# Minibinder variants against a DUF1893 protein

The target is a DUF1893 domain-containing protein from unclassified Theionarchaea.

Target sequence: MYTDLESAKREFKRTKAAFVIVKDEKVVARSAEKGVAPFFFAANGLGEQVKNASLADKIVGKAVALLTVNSQMISVYTPLISDPAVKVLNDYNIYWEADQIVAMILNRNKDDQCPIEKMVTACDTPEEAFSILKRKFRG

Starting binder sequence: MSSREEMALGFEIQAAVRSGVDPAVVVALIERNASRFTRDQIRNLHAQFKGKSPAVGEFLLLLLER

The predicted pose of the binder on its target:
């Protein structure tokens, strides 16, 4: 449990990954690709293999938080987490640690909210977020 | 080392709060181990548990104010 989260955090920092998923002391996914889509595809593709897994991710907003819940992961480390993500992780009893808490995840220009975050702002359930993002990323 | 030990304690606190352990027992656990947490980690625990256990949240806030 905590050993998987520690391993995820350590591997994340060692490899400078965008995300790392660890289950039963094994890295089951790692990617250096930016954005929510690589995480979405890794978690969806692994299915039950990520149940009870631990995540280290470079940026955790509401979208990543809801996808983590949808995948039934149990813990998260991130350098940067948003208030909406904190609420999601707390509501679903997912243990988390973060270096910095911010009000929202911003776009590259820092003049507006991240587009993916905008898409999931009104979501109340992980299933809603999954459906929206699935449609977005299918092409 | 301290990151691993703090993470283990964080999981223990979450398990206790989730299973409905008496808040006084959870506060005692935190107090007993308070010197092992950094202020950042106390801030994380406060943000994580203040909405689930007012007593635990209040105690963590007191630690931050010292």
């Amino acid at each position: 449990m905590y050993t998987d989260l520690e391993s995820a955090k350590r591997e994340f920092k060692r490899t400078k990954a965008a995300f790392v998923i660890v289950k039963d002391e094994k890295v089951v996914a790692r990617s250096a690709e930016k954005g929510v889509a690589p995480f979405f595809f890794a978690a969806n593709g692994l299915g039950e293999q990520v149940k009870n897994a631990s995540l280290a991710d470079k940026i955790v907003g509401k979208a990543v938080a809801l996808l983590t819940v949808n995948s039934q992961m149990i813990s998260v480390y991130t350098p940067l987490i948003s208030d909406p993500a904190v609420k999601v992780l707390n509501d679903y009893n997912i243990y988390w640690e973060a270096d910095q808490i911010v009000a929202m995840i911003l776009n590259r220009n820092k003049d507006d909210q991240c587009p993916i975050e905008k898409m999931v702002t009104a979501c109340d359930t992980p299933e809603e977020a999954f459906s929206i993002l699935k449609r977005k990323f299918r092409g | 080392m301290s990151s691993r030990e703090e993470m283990a304690l964080g999981f223990e606190i979450q398990a206790a709060v989730r299973s409905g352990v008496d808040p006084a027992v959870v506060v005692a656990l935190i107090e007993r181990n308070a010197s092992r947490f950094t202020r950042d980690q106390i801030r994380n625990l406060h943000a994580q548990f203040k909405g689930k256990s007012p007593a635990v949240g209040e105690f963590l806030l007191l630690l931050l104010e010292r």

All structures and binding outcomes here are computed, not measured.

## Helices 1 and 3 against target Tyr2, Tyr95 and Trp96

Design 1 makes the swaps Ala8Thr/Gly10Ser/Phe11Asp in the starting binder, the first template, and ranks far worse. In the template, binder Ala8 rests on target Tyr2, Gly10 grazes Tyr95, and Phe11 lies against target Met1, Tyr2, Leu5, Ser75 and Tyr95. The variant has no reliable pose. A carboxylate on this largely nonpolar patch is a plausible cause, though no swap is isolated.

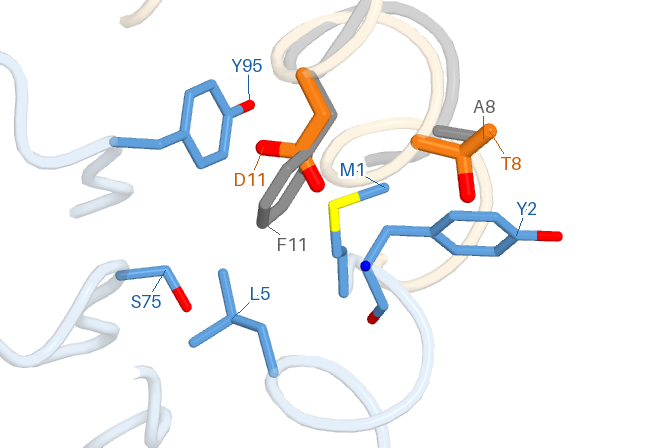
Phe11Asp and Ala8Thr are overlaid on the template's pose (old side chains gray, new orange) beside target Tyr2, Leu5 and Tyr95 (blue). Each close-up shows one of several predicted models, with close polar atoms joined by dashes; only those that persist from model to model count as bonds in the text.

Design 2, Gln14Gly/Arg18Gly/Leu45Met, comes out far behind in the prediction. Binder Gln14 normally hydrogen-bonds to the backbone of target Asn93 and leans on Tyr95, Arg18 touches Asn93, and Leu45 only skims Tyr95. The glycines remove contacting side chains and may loosen helix 1, which could explain why the binder cannot be placed confidently.

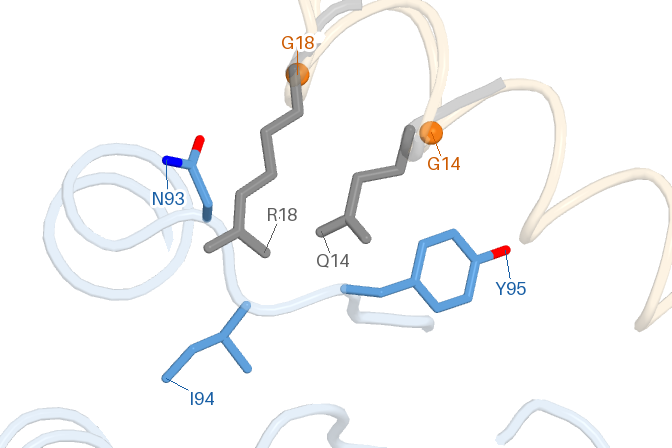
Gln14Gly and Arg18Gly are overlaid on the template's pose near target Asn93 and Tyr95.

Design 3, Met7Trp/Phe11Trp/Lys52Leu, is predicted to weaken binding greatly. In the template, binder Met7 sits against target Leu5, Glu6 and Glu97, while Lys52 hydrogen-bonds to target Asn93 and the Asn90 backbone. No dependable pose remains. The indoles may crowd the face of helix 1, and leucine lacks the lysine's hydrogen-bonding tip.

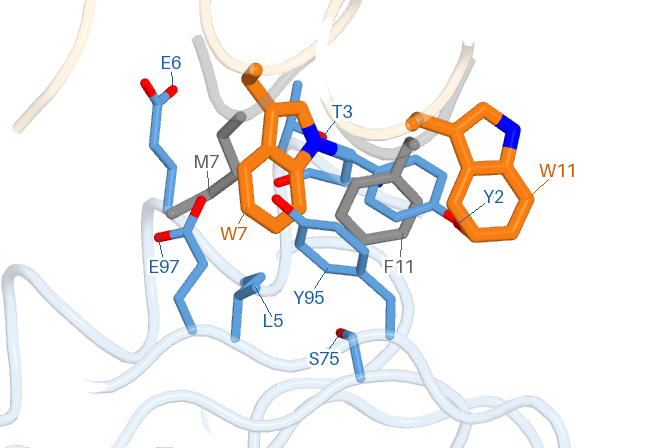
Met7Trp and Phe11Trp appear with target Tyr2, Leu5, Glu6 and Tyr95.

With Ala8Leu/Phe11Trp/Asn44Asp, design 4 ranks far worse. Its pose is uncertain, but the swaps add bulk where the binder meets target Tyr2. Binder Asn44 also hydrogen-bonds to the backbone of target Ala98 in the template, and aspartate could not replace it as a donor.

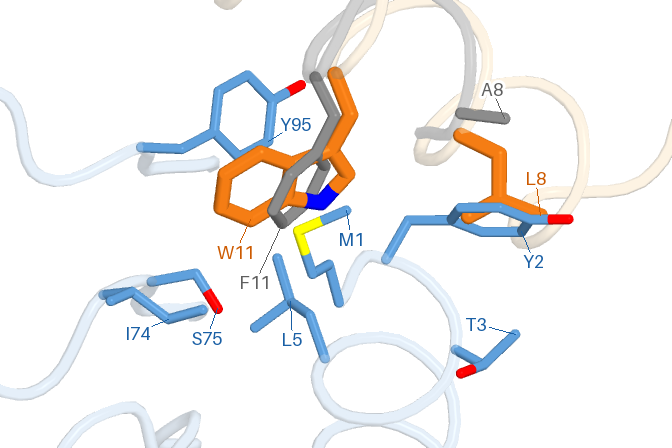
Phe11Trp and Ala8Leu are overlaid on the template's pose near target Tyr2, Leu5 and Tyr95.

Design 5, Ala8Lys/Gly10Trp/Gln48Ile, falls far behind in the prediction. The template's Gln48 lies along target Tyr95 and Trp96 and hydrogen-bonds to the Trp96 backbone. An isoleucine side chain cannot make that bond, but without a trustworthy pose the larger residues at binder positions 8 and 10 remain suspects too.

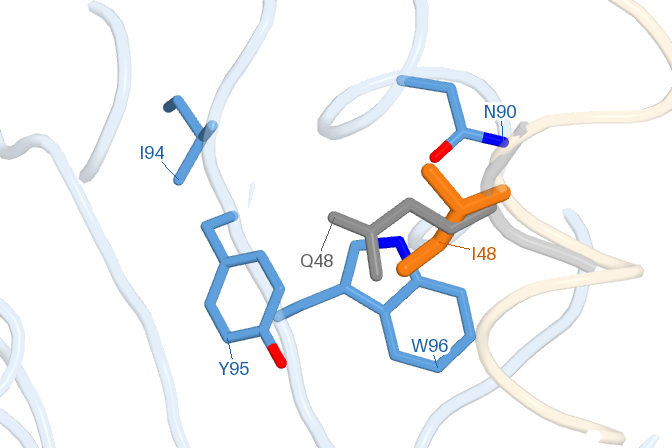
Gln48Ile is overlaid on the template's pose beside target Asn90, Tyr95 and Trp96.

The single swap Met7His, design 6, ranks far worse. The binder methionine's fit against target Leu5, Glu6 and Glu97 gives way to an uncertain pose. A rigid, polar ring probably follows this surface less well than a flexible, nonpolar chain.

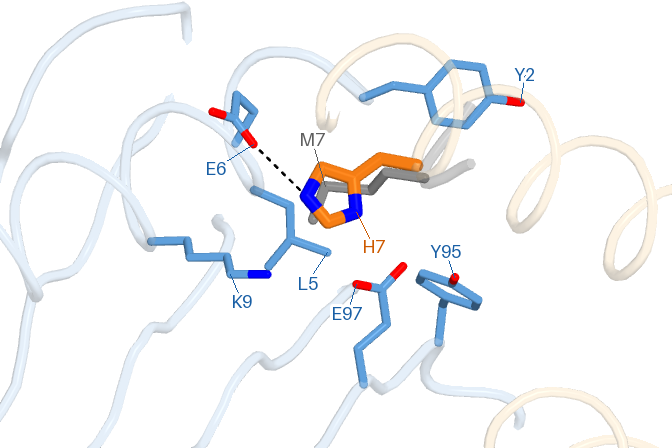
Met7His is shown with target Leu5, Glu6 and Glu97.

Design 7, Arg4Val/Arg18Lys/Gln48Phe, is predicted to weaken binding sharply. Binder Arg4 originally rests on target Tyr2 and Glu6, so valine gives up reach and a charge that complements the glutamate. Lys18 keeps the charge that lay by target Asn93, while Phe48 has no polar group for the Trp96 backbone. No reliable pose emerges to tell these effects apart.

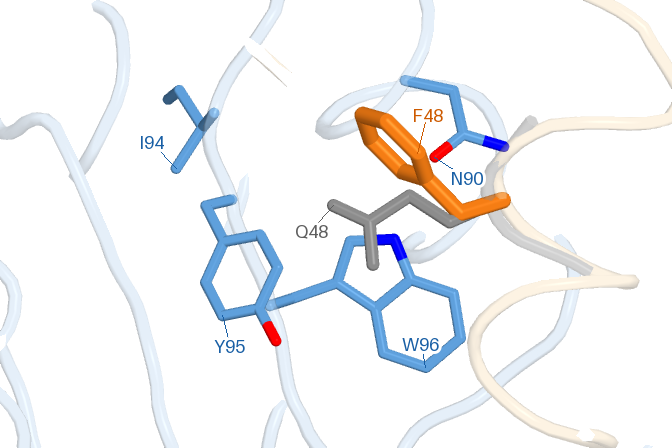
Gln48Phe is overlaid on the template's pose beside target Asn90, Tyr95 and Trp96.

Gln14Gly alone puts design 8 far behind in the prediction. Without the binder side chain that reaches target Asn93 and Tyr95, placement becomes unreliable even with Arg18 present. Lost contacts, a more flexible helix or both may be responsible.

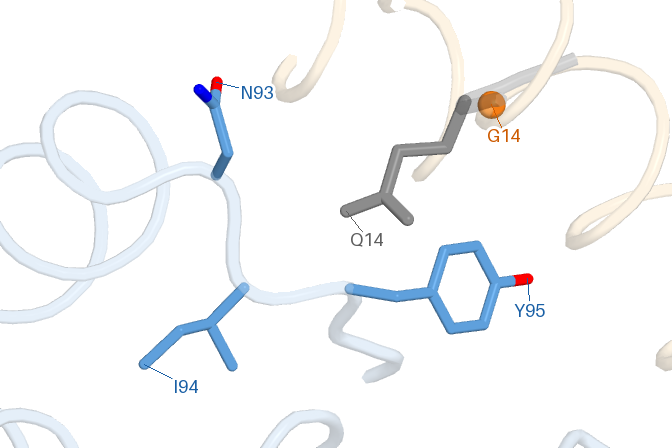
Gln14Gly is shown with target Asn93, Ile94 and Tyr95.

Design 9, Lys52Asn, ranks worse. The binder lysine lies against target Asn90 and hydrogen-bonds to its backbone and to Asn93, whereas asparagine only brushes both residues. It is still polar but seems too short to bridge the gap.

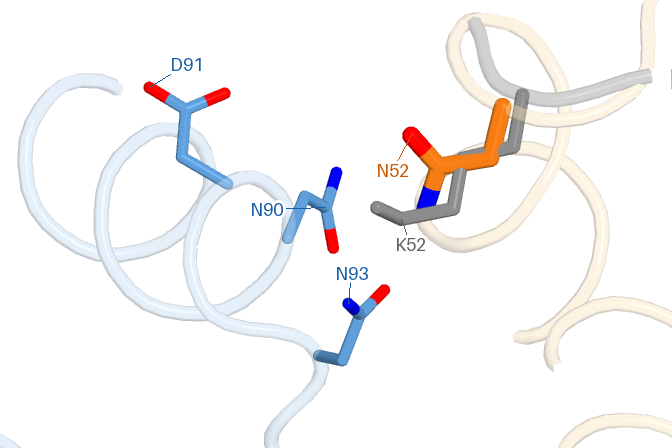
Lys52Asn appears beside target Asn90, Asp91 and Asn93.

For design 10, Met7Tyr, the prediction is much weaker binding. No credible pose replaces the one that sets binder Met7 against target Leu5, Glu6 and Glu97. Together with histidine, and tryptophan in combination, this suggests that rings fit poorly here in the starting binder.

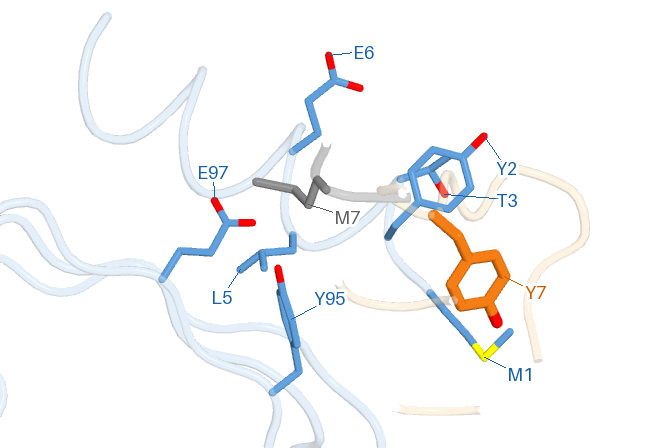
Met7Tyr is overlaid on the template's pose near target Leu5, Glu6 and Glu97.

Design 11, Gly10Trp/Phe11Leu/Gln48His, ranks better and becomes the template. Where binder Gly10 hardly reached target Tyr95, Trp10 spreads across Asn93, Ile94 and Tyr95. Leu11 keeps only target Tyr2 from the phenylalanine's patch. His48 retains the glutamine's packing and its bond to the Trp96 backbone, and adds hydrogen bonds to target Asn90 and Trp96.

The pose also shifts. Binder Ser3 meets target Glu6 and Glu97, the binder's Arg4 backbone bonds to target Glu6, and binder Met7 leaves its former partners. The broad indole and the added hydrogen bonds are plausible contributors, but neither is isolated, and Trp10 did not rescue design 5.

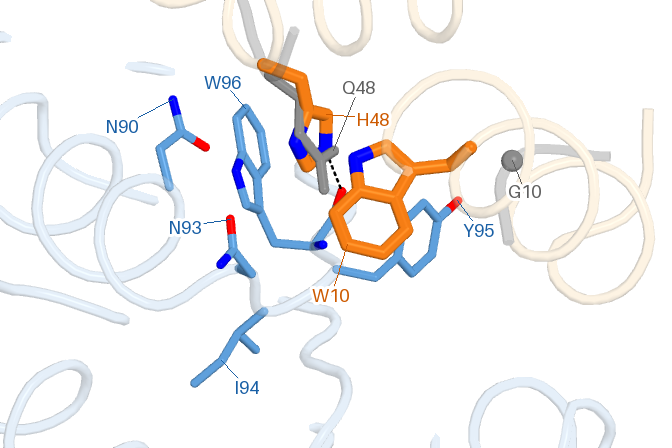
Gln48His and Gly10Trp are shown with target Asn90, Asn93, Tyr95 and Trp96.

## Along the target's Tyr95 to Asp99 stretch

Design 12, Glu6Ala, comes out ahead in the prediction and is carried forward. Binder Glu6 touches and hydrogen-bonds to target Tyr95, but sits close to the likewise negative target Glu97. Alanine makes only glancing contact with either. Relief from repulsion appears to outweigh the lost bond.

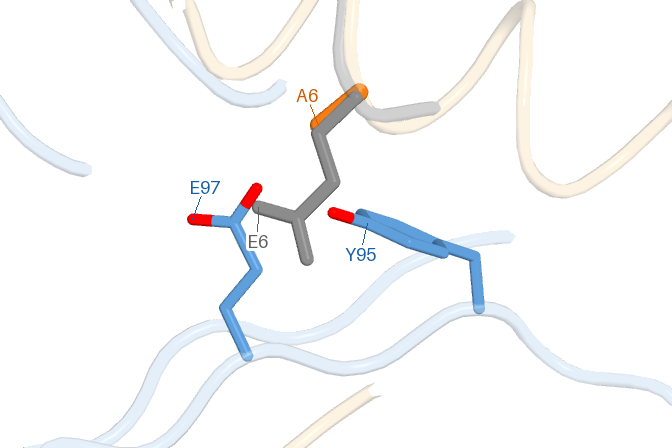
Binder Glu6Ala is shown with target Tyr95 and Glu97.

Design 13, Leu11Phe/Leu45Arg/His48Gln, ranks far worse than the new template. Binder Phe11 adds contact with target Tyr95, and Arg45 reaches Tyr95 and the Trp96 backbone, where leucine had no lasting contact. Gln48, however, merely rests on target Asn90, without the histidine's hydrogen bonds or aromatic packing. The arginine may be displacing residue 48 from the strand.

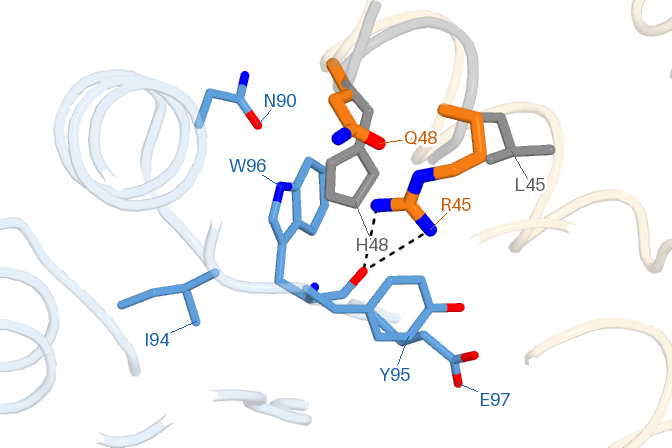
His48Gln and Leu45Arg appear with target Asn90, Tyr95 and Trp96.

Ala6Glu/Leu45Arg/His48Gln, design 14, is predicted to weaken binding greatly. Again binder Arg45 takes the target's Trp96 backbone and Gln48 is left on Asn90. The restored binder Glu6 finds no stable partner, and binder Ser2 and Ser3 lose hydrogen bonds to the target helix carrying Glu6 and Lys9. The swaps shared with design 13 are the likely cause, though their effects cannot be separated.

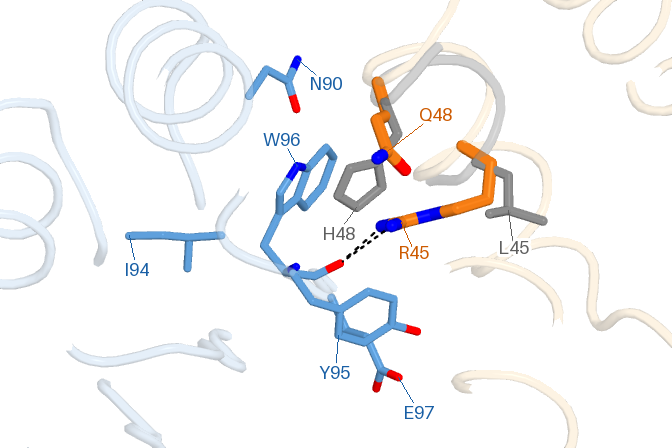
His48Gln and Leu45Arg are shown near target Asn90, Trp96 and Glu97.

Leu11Phe by itself, design 15, ranks about level with the template, so Leu11 stays. Either binder side chain rests on target Tyr2. This suggests that the site accepts both nonpolar shapes, and that design 13 suffers mainly from its helix 3 swaps.

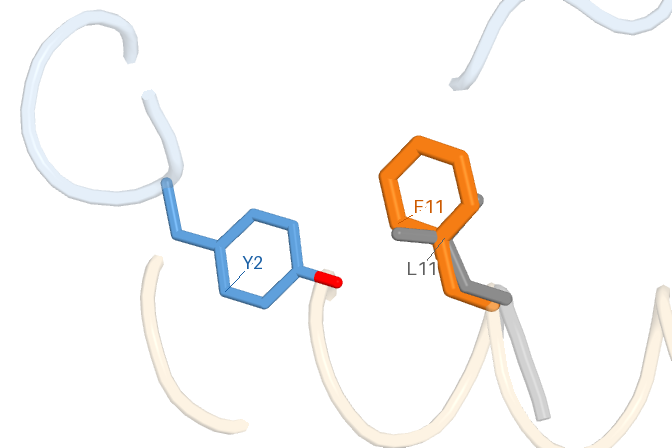
Leu11Phe is shown against target Tyr2.

Design 16, Asp40Val, is predicted to strengthen binding and becomes the template. Binder Asp40 places a negative charge near target Asp99, while valine is neutral and just skims Ala98 and Asp99. Binder Arg43 also gains contact with target Ile101. As in design 12, the benefit probably comes more from removing repulsion than from the new side chain's own packing.

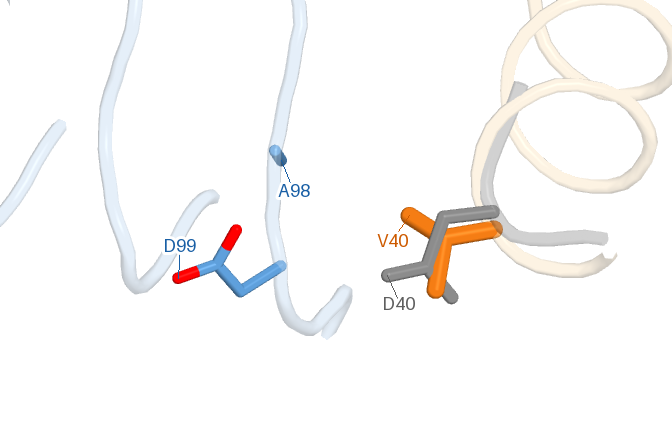
Asp40Val appears beside target Ala98 and Asp99.

With His48Tyr, design 17 comes out behind in the prediction. Binder Tyr48 lies on target Asn90 and Trp96 and hydrogen-bonds to Asn93, but gives up the Tyr95 contact and the histidine's bonds to Asn90 and Trp96. A ring alone seems insufficient: histidine's polar atoms are within its ring, whereas tyrosine's hydroxyl projects farther out.

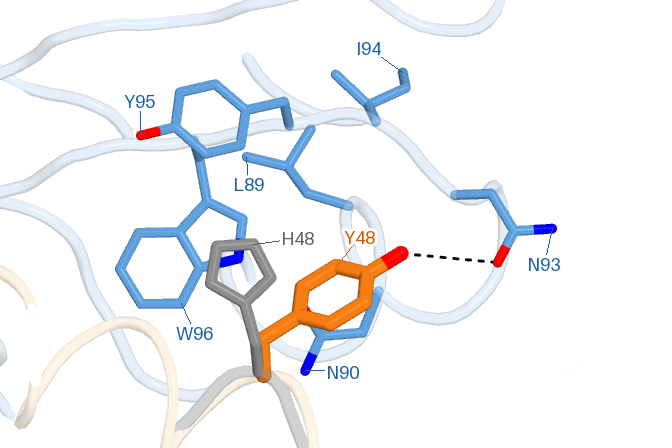
His48Tyr is shown with target Asn90, Asn93, Tyr95 and Trp96.

## Helix 1 beside target Tyr2 and Ser75

Design 18, Ala6Ser/Met7Thr/Ala15Glu, ranks far worse. In this template binder Met7 sits against target Tyr2, Ser75 and Tyr95, and threonine loses Ser75. Neither binder Ser6 nor Glu15 holds a lasting contact. Elsewhere, binder Arg4 lets go of target Tyr2, and Arg43 of Ile101 and the Ala98 backbone. The contacts do not show which swap causes these distant losses.

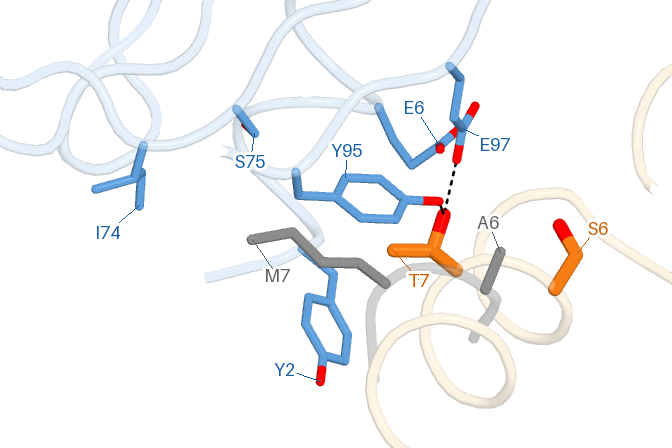
Met7Thr and Ala6Ser appear with target Tyr2, Ser75, Tyr95 and Glu97.

Met7Thr alone, design 19, is predicted to weaken binding. Binder Thr7 keeps target Tyr2 and Tyr95 but misses Ser75, and binder Ala8 comes off Tyr2. The short, branched side chain probably fills the site less well. The setback is smaller than in design 18, which implies that the other swaps there add to the cost.

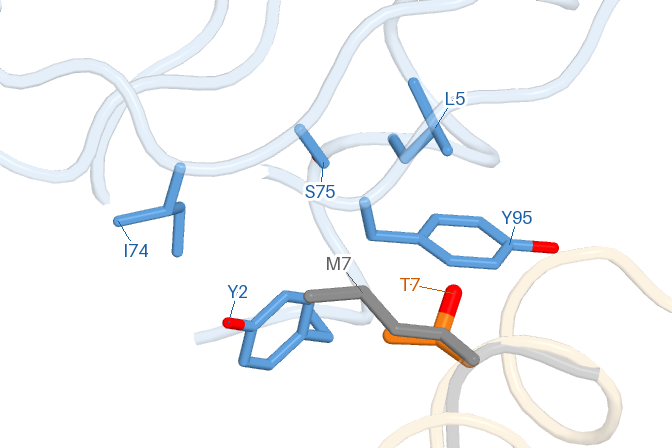
Met7Thr is shown with target Tyr2, Ser75 and Tyr95.

## The whole interface

Design 16 is the best overall. It carries Glu6Ala/Gly10Trp/Phe11Leu/Asp40Val/Gln48His, has a confidently predicted interface and ranks far better than the starting binder.

Final binder sequence: MSSREAMALWLEIQAAVRSGVDPAVVVALIERNASRFTRVQIRNLHAHFKGKSPAVGEFLLLLLER

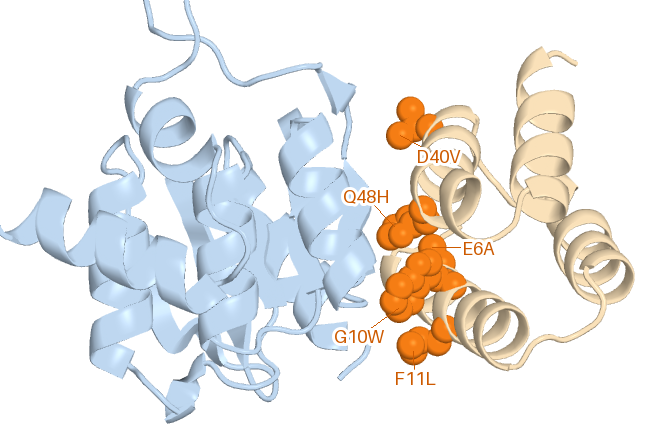
The final complex shows the target in pale blue, the binder in pale orange and the side chains that differ from the start as orange spheres.

The predictions favor a binder that covers target Tyr2 and Tyr95 with nonpolar side chains from helix 1. That means a long, flexible methionine at position 7, leucine or phenylalanine at 11, and tryptophan at 10, although the last is tested only in combination. Polar residues flank this patch: binder Ser3 and Arg4 meet the target's N-terminal end, and Gln14 hydrogen-bonds to target Asn93.

On helix 3, they favor hydrogen-bonding side chains of suitable reach. Binder His48 links target Asn90 and Trp96, Lys52 extends to Asn90 and Asn93, and Arg43 and Asn44 bond to the target backbone around Ala98.

They disfavor acidic residues at binder positions 6 and 40, near target Glu97 and Asp99. Rings or threonine at 7, glycine at 14, tyrosine at 48, asparagine at 52 and designs pairing Arg45 with Gln48 also rank worse in the templates where they are tried.